Side-chain substitutions in a minibinder against a bacterial HEPN domain-containing protein

The target was a bacterial HEPN domain-containing protein, represented by this sequence: MKDEAKTWLDQAEESLKDAEFLYNGSRYSMAVYCCHQALEKLLKGCIVQFANQLPPKSHNLDALARQTTLKFPEIWLEDLAEITRHFWRVRYPDFQRFVYTSKESVEPTYSKTQEVFIWIKQQLPH

The starting minibinder had this sequence: QEAKIRALIAKAKTSKSPEVEANREKILAHFEKILRLAEAGTLEQDDNYEDHMGYLLISSDVLKGQ

Predicted structure:
């Protein structure tokens, strides 16, 4: 694995640990924010590793995924776009509905993040 | 983009959504800032362009349901 890609992967794993800690601690808005951060960093590492490019300054997960050259299921690109919406909702709470008030409200996002993270990590060389 | 921003402003002025009612003045001020950048032709060059697009995205999710 390229050194810069490994640095992105290590930072992505720290963000995933943060998401898990916050999720288990009932801090749901910050948990989904960290889900987004984990996937953003991991996808940026993939852009370095597989496309040999500087990652763009973007928070848009489906756009980042398209730049990795990895072949994501189309349904996962939609899931990544939805996770990106959570980033913006946490950052700009002016339009927050009471979405982040229970574990049930964020569990689908948390579970999808884990699934996609594991799959992407399996694509990376050792 | 101007027309989309103006449509969102119009919806935000009369929205009965509790989130919008609680934050209406702040929402309108933020939309007006984005609109002024678009009117000046400088929106895409603004350092916060992605943030502006993200704000419009989540606002559309709430306001289009009206």
């Amino acid at each position: 694995m390229k050194d810069e890609a490994k640095t992105w992967l290590d930072q992505a794993e720290e963000s995933l640990k943060d998401a898990e800690f916050l999720y288990n601690g009932s801090r749901y808005s910050m948990a989904v924010y960290c889900c987004h951060q984990a996937l953003e960093k991991l996808l940026k590492g993939c852009i370095v590793q597989f496309a040999n490019q500087l990652p763009p300054k973007s928070h848009n997960l489906d756009a980042l995924a398209r730049q990795t050259t990895l072949k994501f299921p189309e349904i996962w690109l939609e899931d990544l776009a939805e996770i990106t919406r959570h980033f913006w909702r946490v950052r700009y709470p002016d339009f927050q509905r009471f979405v982040y008030t229970s574990k049930e409200s964020v569990e689908p996002t948390y579970s999808k993040t884990q699934e996609v993270f594991i799959w992407i990590k399996q694509q990376l060389p050792h | 983009q101007e027309a989309k921003i103006r449509a969102l402003i119009a919806k935000a002025k009369t929205s009965k959504s509790p989130e919008v009612e609680a934050n209406r003045e702040k929402i309108l001020a933020h939309f007006e800032k984005i609109l002024r950048l678009a009117e000046a032709g400088t929106l895409e060059q603004d350092d916060n362009y992605e943030d502006h697009m993200g704000y419009l995205l989540i606002s559309s999710d709430v306001l289009k349901g009206q």

All structures and binding effects described here were computed, and none was measured.

1. The first variant combined the binder substitutions E19S and V62Y. On helix 2, E19 had rested against target F95 and Q96 and formed a salt bridge with R97, while V62 on helix 3 had touched target F95. Provided both were present, the binder's hold was predicted to tighten, and this variant became the incumbent, the best design so far and the base for further substitutions. S19 and Y62 each contacted target F95. An aromatic neighbour may have suited that ring, but neither substitution could be credited alone.

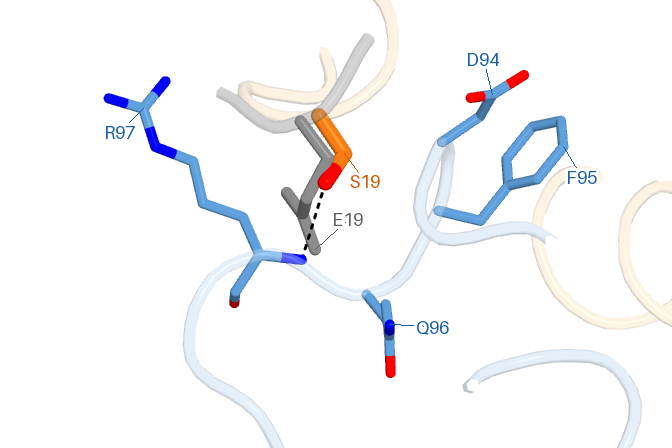
E19S beside target D94, F95, Q96 and R97, with the old side chain gray, the new one orange and target residues blue. In every panel, a dashed line is a polar contact in that particular model; only those that persist from model to model count as bonds in the text.

2. S19D and I27V altered helix 2, where S19 had touched target F95 and I27 had touched target D94 and F95. Against the incumbent, this variant lost heavily on predicted affinity and was dropped. No reliable bound arrangement emerged, so there were no new contacts to read. Plausibly, the added carboxylate repelled target D94 while the shorter valine covered less of F95.

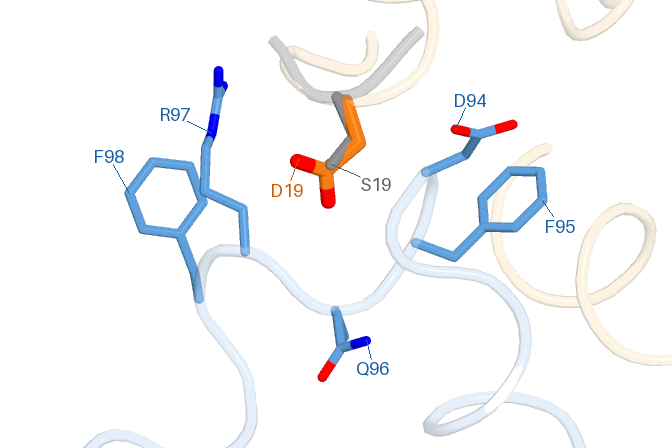
S19D with target D94, F95, Q96, R97 and F98.

3. Y55M and I58A changed the middle of helix 3. Y55 had lain against target Y92 and F95 and hydrogen-bonded to D94, and I58 had contacted target W88 and R89. Modelled affinity stood far below that of the incumbent, which was retained. M55 still reached both target rings but had no hydroxyl to offer D94, and A58 only grazed the surface. Binder N23 and K26 also lost contacts with target D94. These losses probably outweighed new contacts from binder S19 and E50.

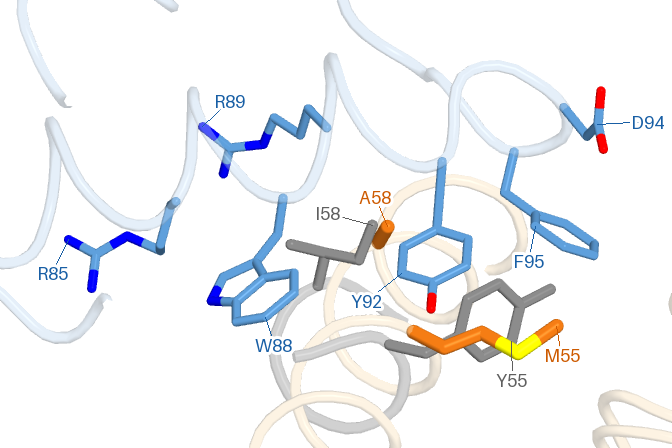
I58A and Y55M among target R85, W88, R89, Y92, D94 and F95.

4. A7S changed a helix 1 residue with no persistent target contact, and S59A changed a helix 3 residue lying against target F95. For this variant, binding was expected to be stronger than the incumbent's, so both substitutions were carried forward. S7 made no lasting contact either, and A59 still met target F95. A methyl group may have suited the nonpolar ring better than a hydroxyl, although an indirect effect of A7S remained possible.

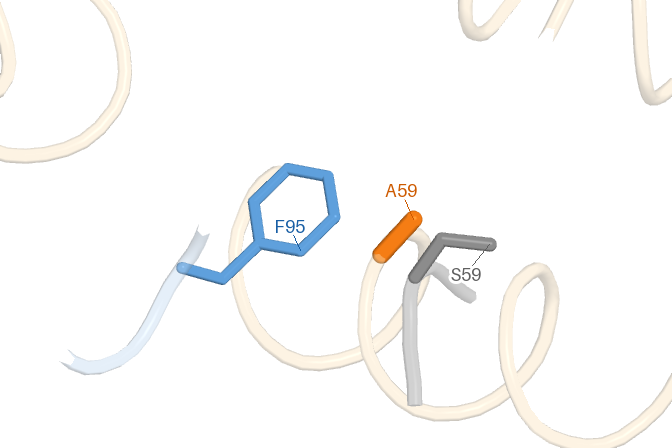
S59A next to target F95.

5. V20L, E50H and D51V came together. V20 had only brushed target F95. On helix 3, E50 had hydrogen-bonded to target S58 and the H59 backbone, while D51 had paired with target R91 and hydrogen-bonded to Y92. Carrying these substitutions, the binder formed a predicted interaction weaker than the incumbent's, and they were discarded. It also docked differently, with H50 at target V90, V51 at target D18 and C34, and L20 lacking a steady partner. The two carboxylates had probably helped fix its orientation.

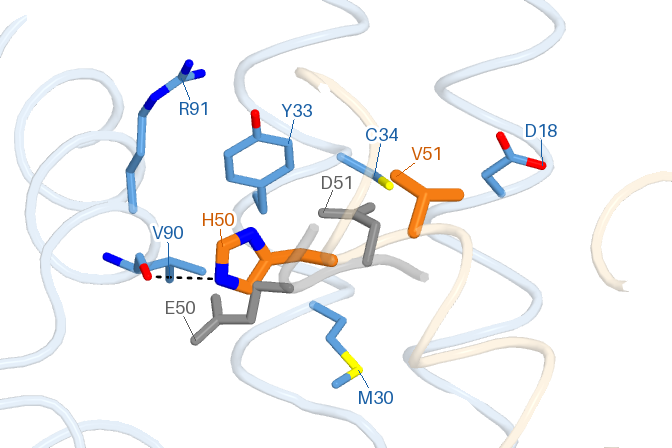
E50H and D51V near target D18, C34, V90 and R91, with the earlier binder superimposed on the variant's pose.

6. S19E, K26E and Y55V spanned helices 2 and 3. S19 had touched target F95 and hydrogen-bonded to the R97 backbone, K26 had formed a salt bridge with target D94, and Y55 had engaged target Y92, D94 and F95. With all three present, the binder's hold was predicted to loosen greatly, and the incumbent stayed. The variant could not be placed with confidence. Reversing a charge beside target D94 while removing the tyrosine was a plausible cause.

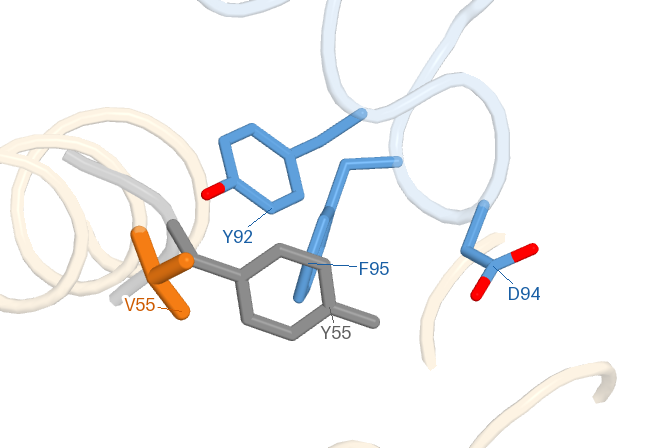
Y55V with target Y92, D94 and F95.

7. N23S was paired with Y62V, a return to the starting residue. N23 on helix 2 had leaned on target D94 and hydrogen-bonded to its backbone, and Y62 had contacted target F95. Against the incumbent, the variant lost on computed affinity and was set aside. S23 scarcely reached target D94, while V62 still touched target F95. Serine was probably too short for the hydrogen bond, and giving up the aromatic ring may have added to the cost.

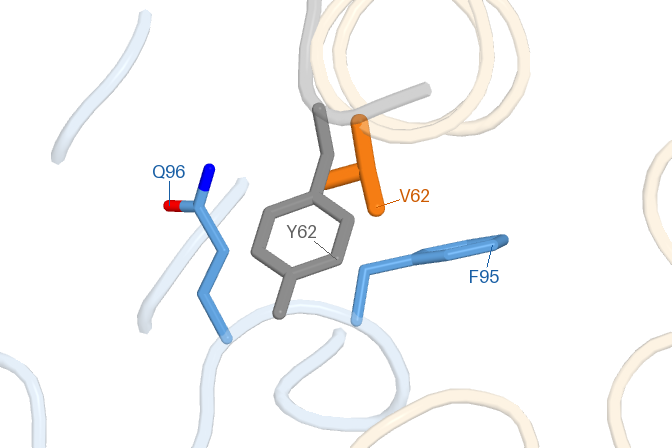
Y62V beside target F95 and Q96.

8. V20S and A59M altered two neighbours of target F95, which V20 had skimmed and A59 had sat against. Predicted affinity fell far below that of the incumbent, so neither was kept. S20 had no stable contact, and M59 still touched the ring. Elsewhere, binder I27 lost target D94, and binder E50 lost its hydrogen bond to target S58 and its contact with W88. Such distant losses suggested that the larger methionine had shifted the binder on the surface.

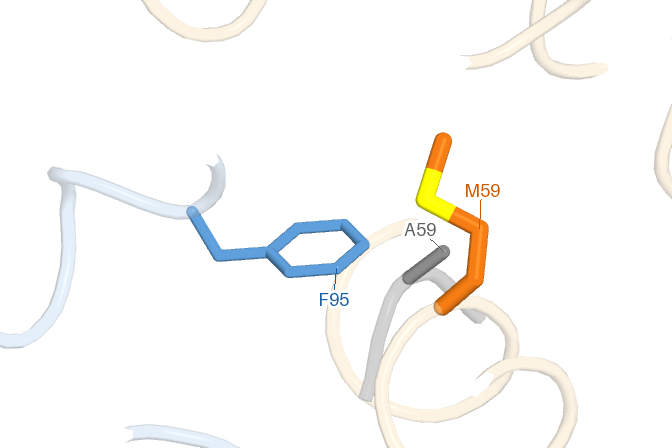
A59M next to target F95.

9. Y55E and Y62E replaced two tyrosines that had both touched target F95, with Y55 also engaging target Y92 and D94. For this variant, binding was expected to be much weaker than the incumbent's, and it was dropped. E55 retained only target Y92, and E62 stayed against target F95, now joined by binder F31. Binder H30 and D51 each lost an interaction with target Y92. Negative charges probably fitted poorly beside a nonpolar ring and the acidic target D94.

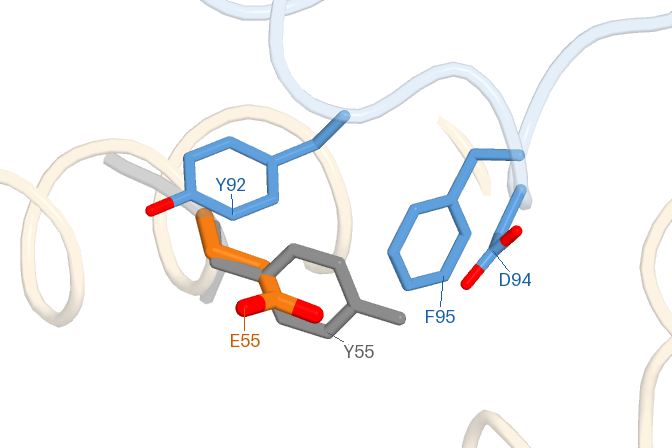
Y55E with target Y92, D94 and F95.

10. A22S and K26V lay a turn apart on helix 2, where A22 had touched target R97 and K26 had paired with target D94. Carrying both, the binder formed a weaker modelled interaction than the incumbent, which remained in place. S22 gained a hydrogen bond to target R97, and binder Y55 settled against target D94, but V26 hardly reached that aspartate. The gains apparently did not repay the lost salt bridge.

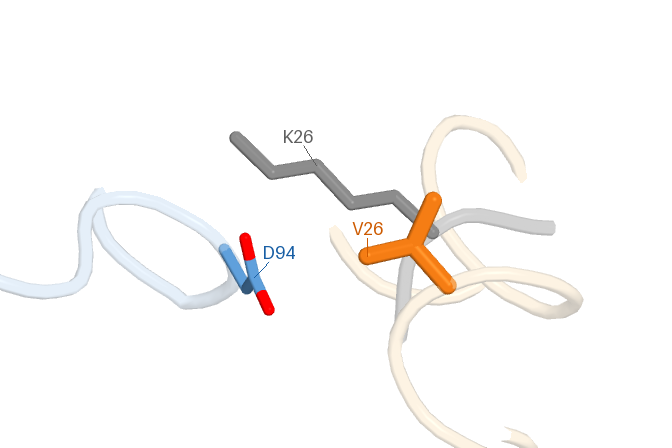
K26V beside target D94.

11. D51F and A59F put two phenylalanines on helix 3. D51 had engaged target W88, R91 and Y92, and A59 had touched target F95. With this pair present, the binder's hold was predicted to loosen sharply, and the pair was rejected. No dependable complex was obtained. Phenylalanine could not replace the aspartate's charge pairing, and a ring at position 59 may have crowded target F95.

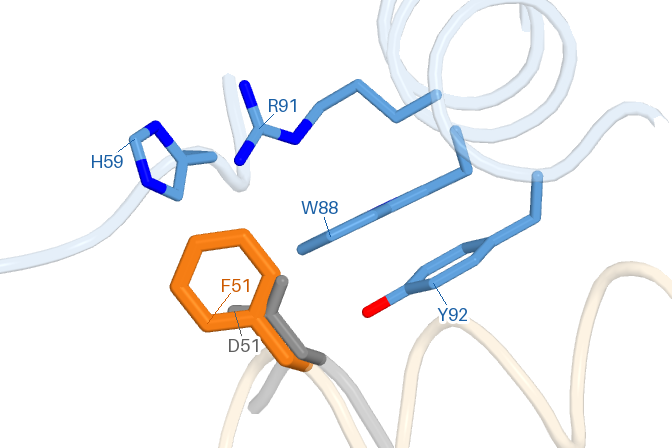
D51F among target H59, W88, R91 and Y92.

12. F31V, E50Q and A59L were combined. F31 on helix 2 had grazed target F95, E50 had engaged target S58, H59 and W88, and A59 had rested on target F95. Against the incumbent, the variant lost by a wide margin on predicted affinity and was not kept. Its placement was too uncertain for contacts to explain the result. Bulk at position 59 was again a suspect, though it could not be separated from the other changes.

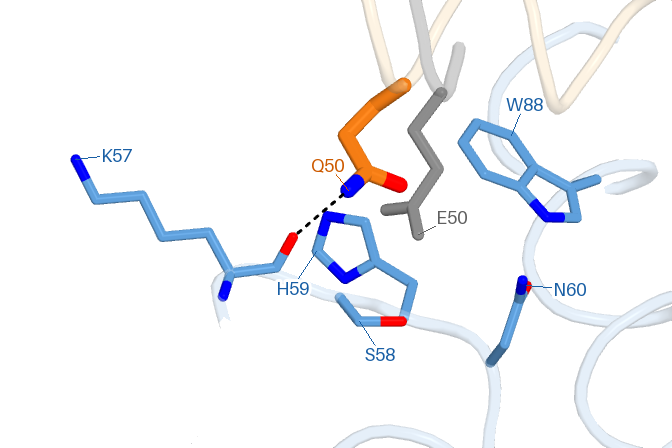
E50Q with target K57, S58, H59, N60 and W88.

13. S19V and Y55L exchanged hydroxyl-bearing side chains for aliphatic ones. S19 had hydrogen-bonded to the target R97 backbone and Y55 to target D94, and both had touched target F95. Computed affinity stood far below the incumbent's, and both were discarded. No trustworthy binding geometry was found. Neither new side chain could form hydrogen bonds, which suggested that hydrophobic contact alone was insufficient here.

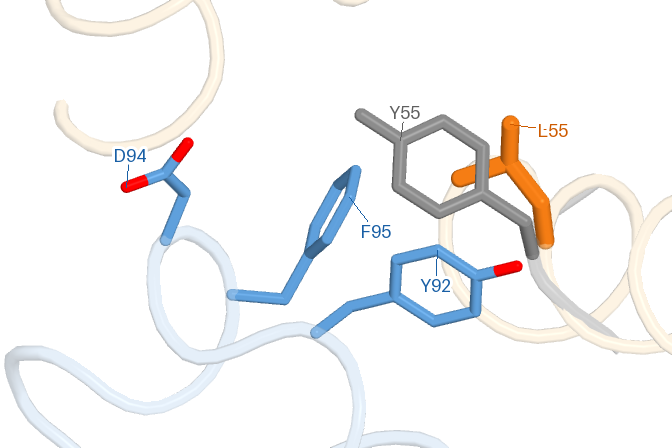
Y55L with target Y92, D94 and F95.

14. N23R, D51G and I58V were introduced together. N23 had bonded to the target D94 backbone, D51 had engaged target W88, R91 and Y92, and I58 had touched target W88, R89 and F95. For this variant, binding was expected to be weaker, leaving the incumbent unchanged. R23 formed a salt bridge with target D94, and the G51 backbone hydrogen-bonded to target Y92. However, the pairing with target R91 was gone and V58 no longer reached target F95, which likely outweighed the gains.

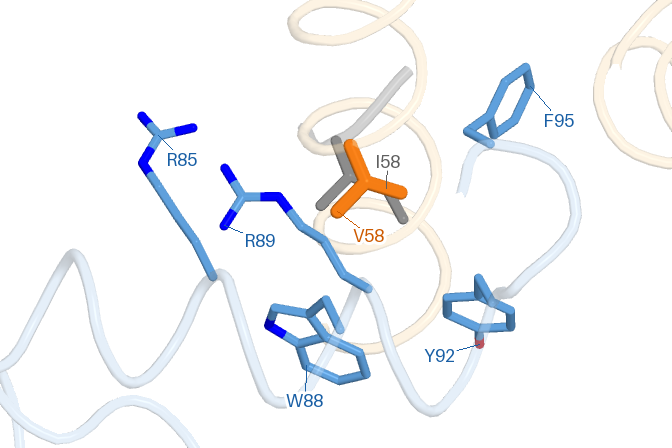
I58V among target R85, W88, R89, Y92 and F95.

15. A59G, Y62A and L63F redistributed bulk around target F95, which A59 and Y62 had contacted and L63 had only brushed. Carrying all three, the binder formed a predicted interaction stronger than the incumbent's, and the variant took its place. G59 just skimmed target F95, while A62, F63 and binder F31 lay against it. Binder Y55 also gained packing against target D94, and binder I58 against target Y92. Smaller side chains may have let the helix sit closer as F63 supplied an aromatic partner, though the credit belonged to the set.

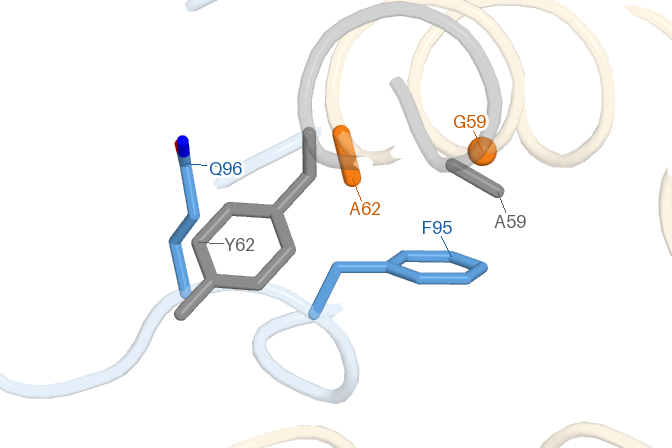
Y62A and A59G beside target F95 and Q96.

16. E50D shortened a residue that had engaged target S58, H59 and W88, and A62L enlarged one that had touched target F95. Provided both were present, the binder's hold was predicted to loosen, so the incumbent stayed. D50 kept only the hydrogen bond to the target H59 backbone, suggesting that reach mattered as well as charge. L62 met target F95, but binder F63 lost that ring and binder I58 lost target Y92, perhaps through crowding.

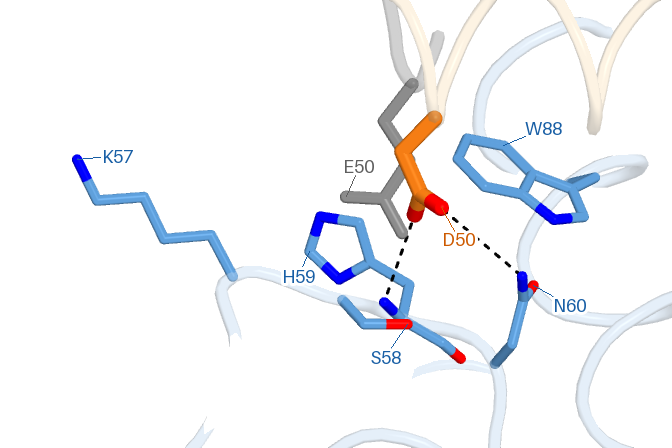
E50D with target K57, S58, H59, N60 and W88.

17. V20Q accompanied I58A. V20 had lightly touched target D94 and F95, whereas I58 had nestled among target W88, R89, Y92 and F95. Against the incumbent, this variant lost heavily on modelled affinity and was dropped. Q20 contacted target F95 and hydrogen-bonded to its backbone, but A58 retained only that residue, and binder D61 lost its salt bridge with target R85. As in variant 3, alanine probably left too much space unfilled.

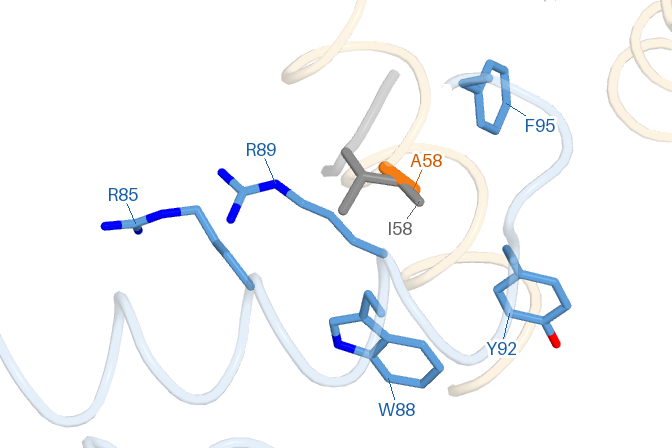
I58A among target R85, W88, R89, Y92 and F95.

18. N23F replaced the amide that had bonded to the target D94 backbone, and G59E added a side chain where glycine had skimmed target F95. Predicted affinity stood far below that of the incumbent, which was retained. The bound structure was too uncertain to interpret. Losing the hydrogen bond and pushing a charged group toward target F95 were both plausible causes.

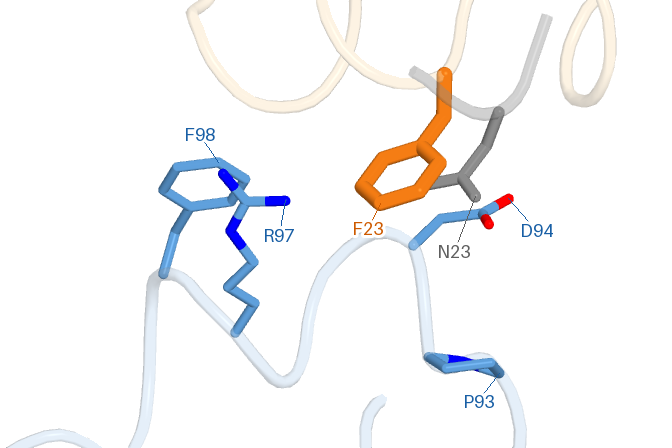
N23F near target P93, D94, R97 and F98.

19. N23D, E50R and D61N each altered a charge. N23 had bonded to the target D94 backbone, E50 had engaged target S58, H59 and W88, and D61 on helix 3 had paired with target R85 and R89. For this variant, binding was expected to be much weaker than the incumbent's, and it was discarded. D23 paired with target R97 but sat near the like-charged target D94. R50 touched only target K57, and N61 met both former partners without salt bridges. Poorer charge matching was the likely reason.

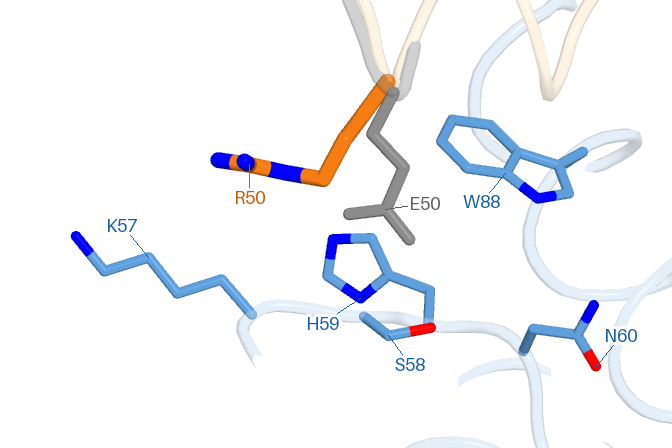
E50R with target K57, S58, H59, N60 and W88.

The best design overall was variant 15, which had a confidently modelled interface and was predicted to bind far better than the start. It differed from the start by A7S, E19S, S59G, V62A and L63F.

Its sequence was: QEAKIRSLIAKAKTSKSPSVEANREKILAHFEKILRLAEAGTLEQDDNYEDHMGYLLIGSDAFKGQ

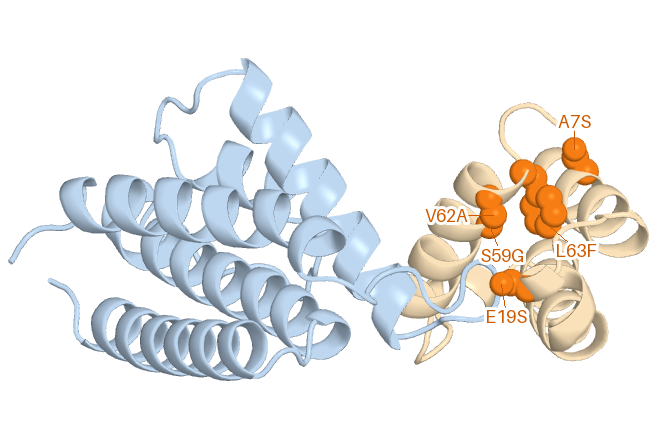
The final complex, with the target pale blue, the binder pale orange and side chains that differ from the start shown as orange spheres.

The predictions favored a binder whose helices 2 and 3 closed around target F95, using nonpolar I27, F31, I58, A62 and F63 together with Y55 and a small S19. Tyrosine at binder position 55 offered both ring contacts and a hydrogen bond to target D94, while isoleucine at 58 spanned target W88, R89, Y92 and F95. Position 59 did best as glycine or alanine. Position 62 appeared to depend on its neighbours, with tyrosine favored alongside A59 or S59 and L63, and alanine alongside G59 and F63.

Around that core, the predictions favored polar side chains of matching charge and length. Binder N23 and K26 served target D94, binder E50 reached the target loop at S58 and H59, binder D51 paired with target R91, and binder D61 paired with target R85 and R89. The predictions disfavored bulk at binder position 59, replacing Y55, trimming I58 or E50, removing the carboxylates at 50, 51 and 61, and adding negative charge near target D94 and F95. Because every variant carried several substitutions, each of these preferences remained an inference from combinations.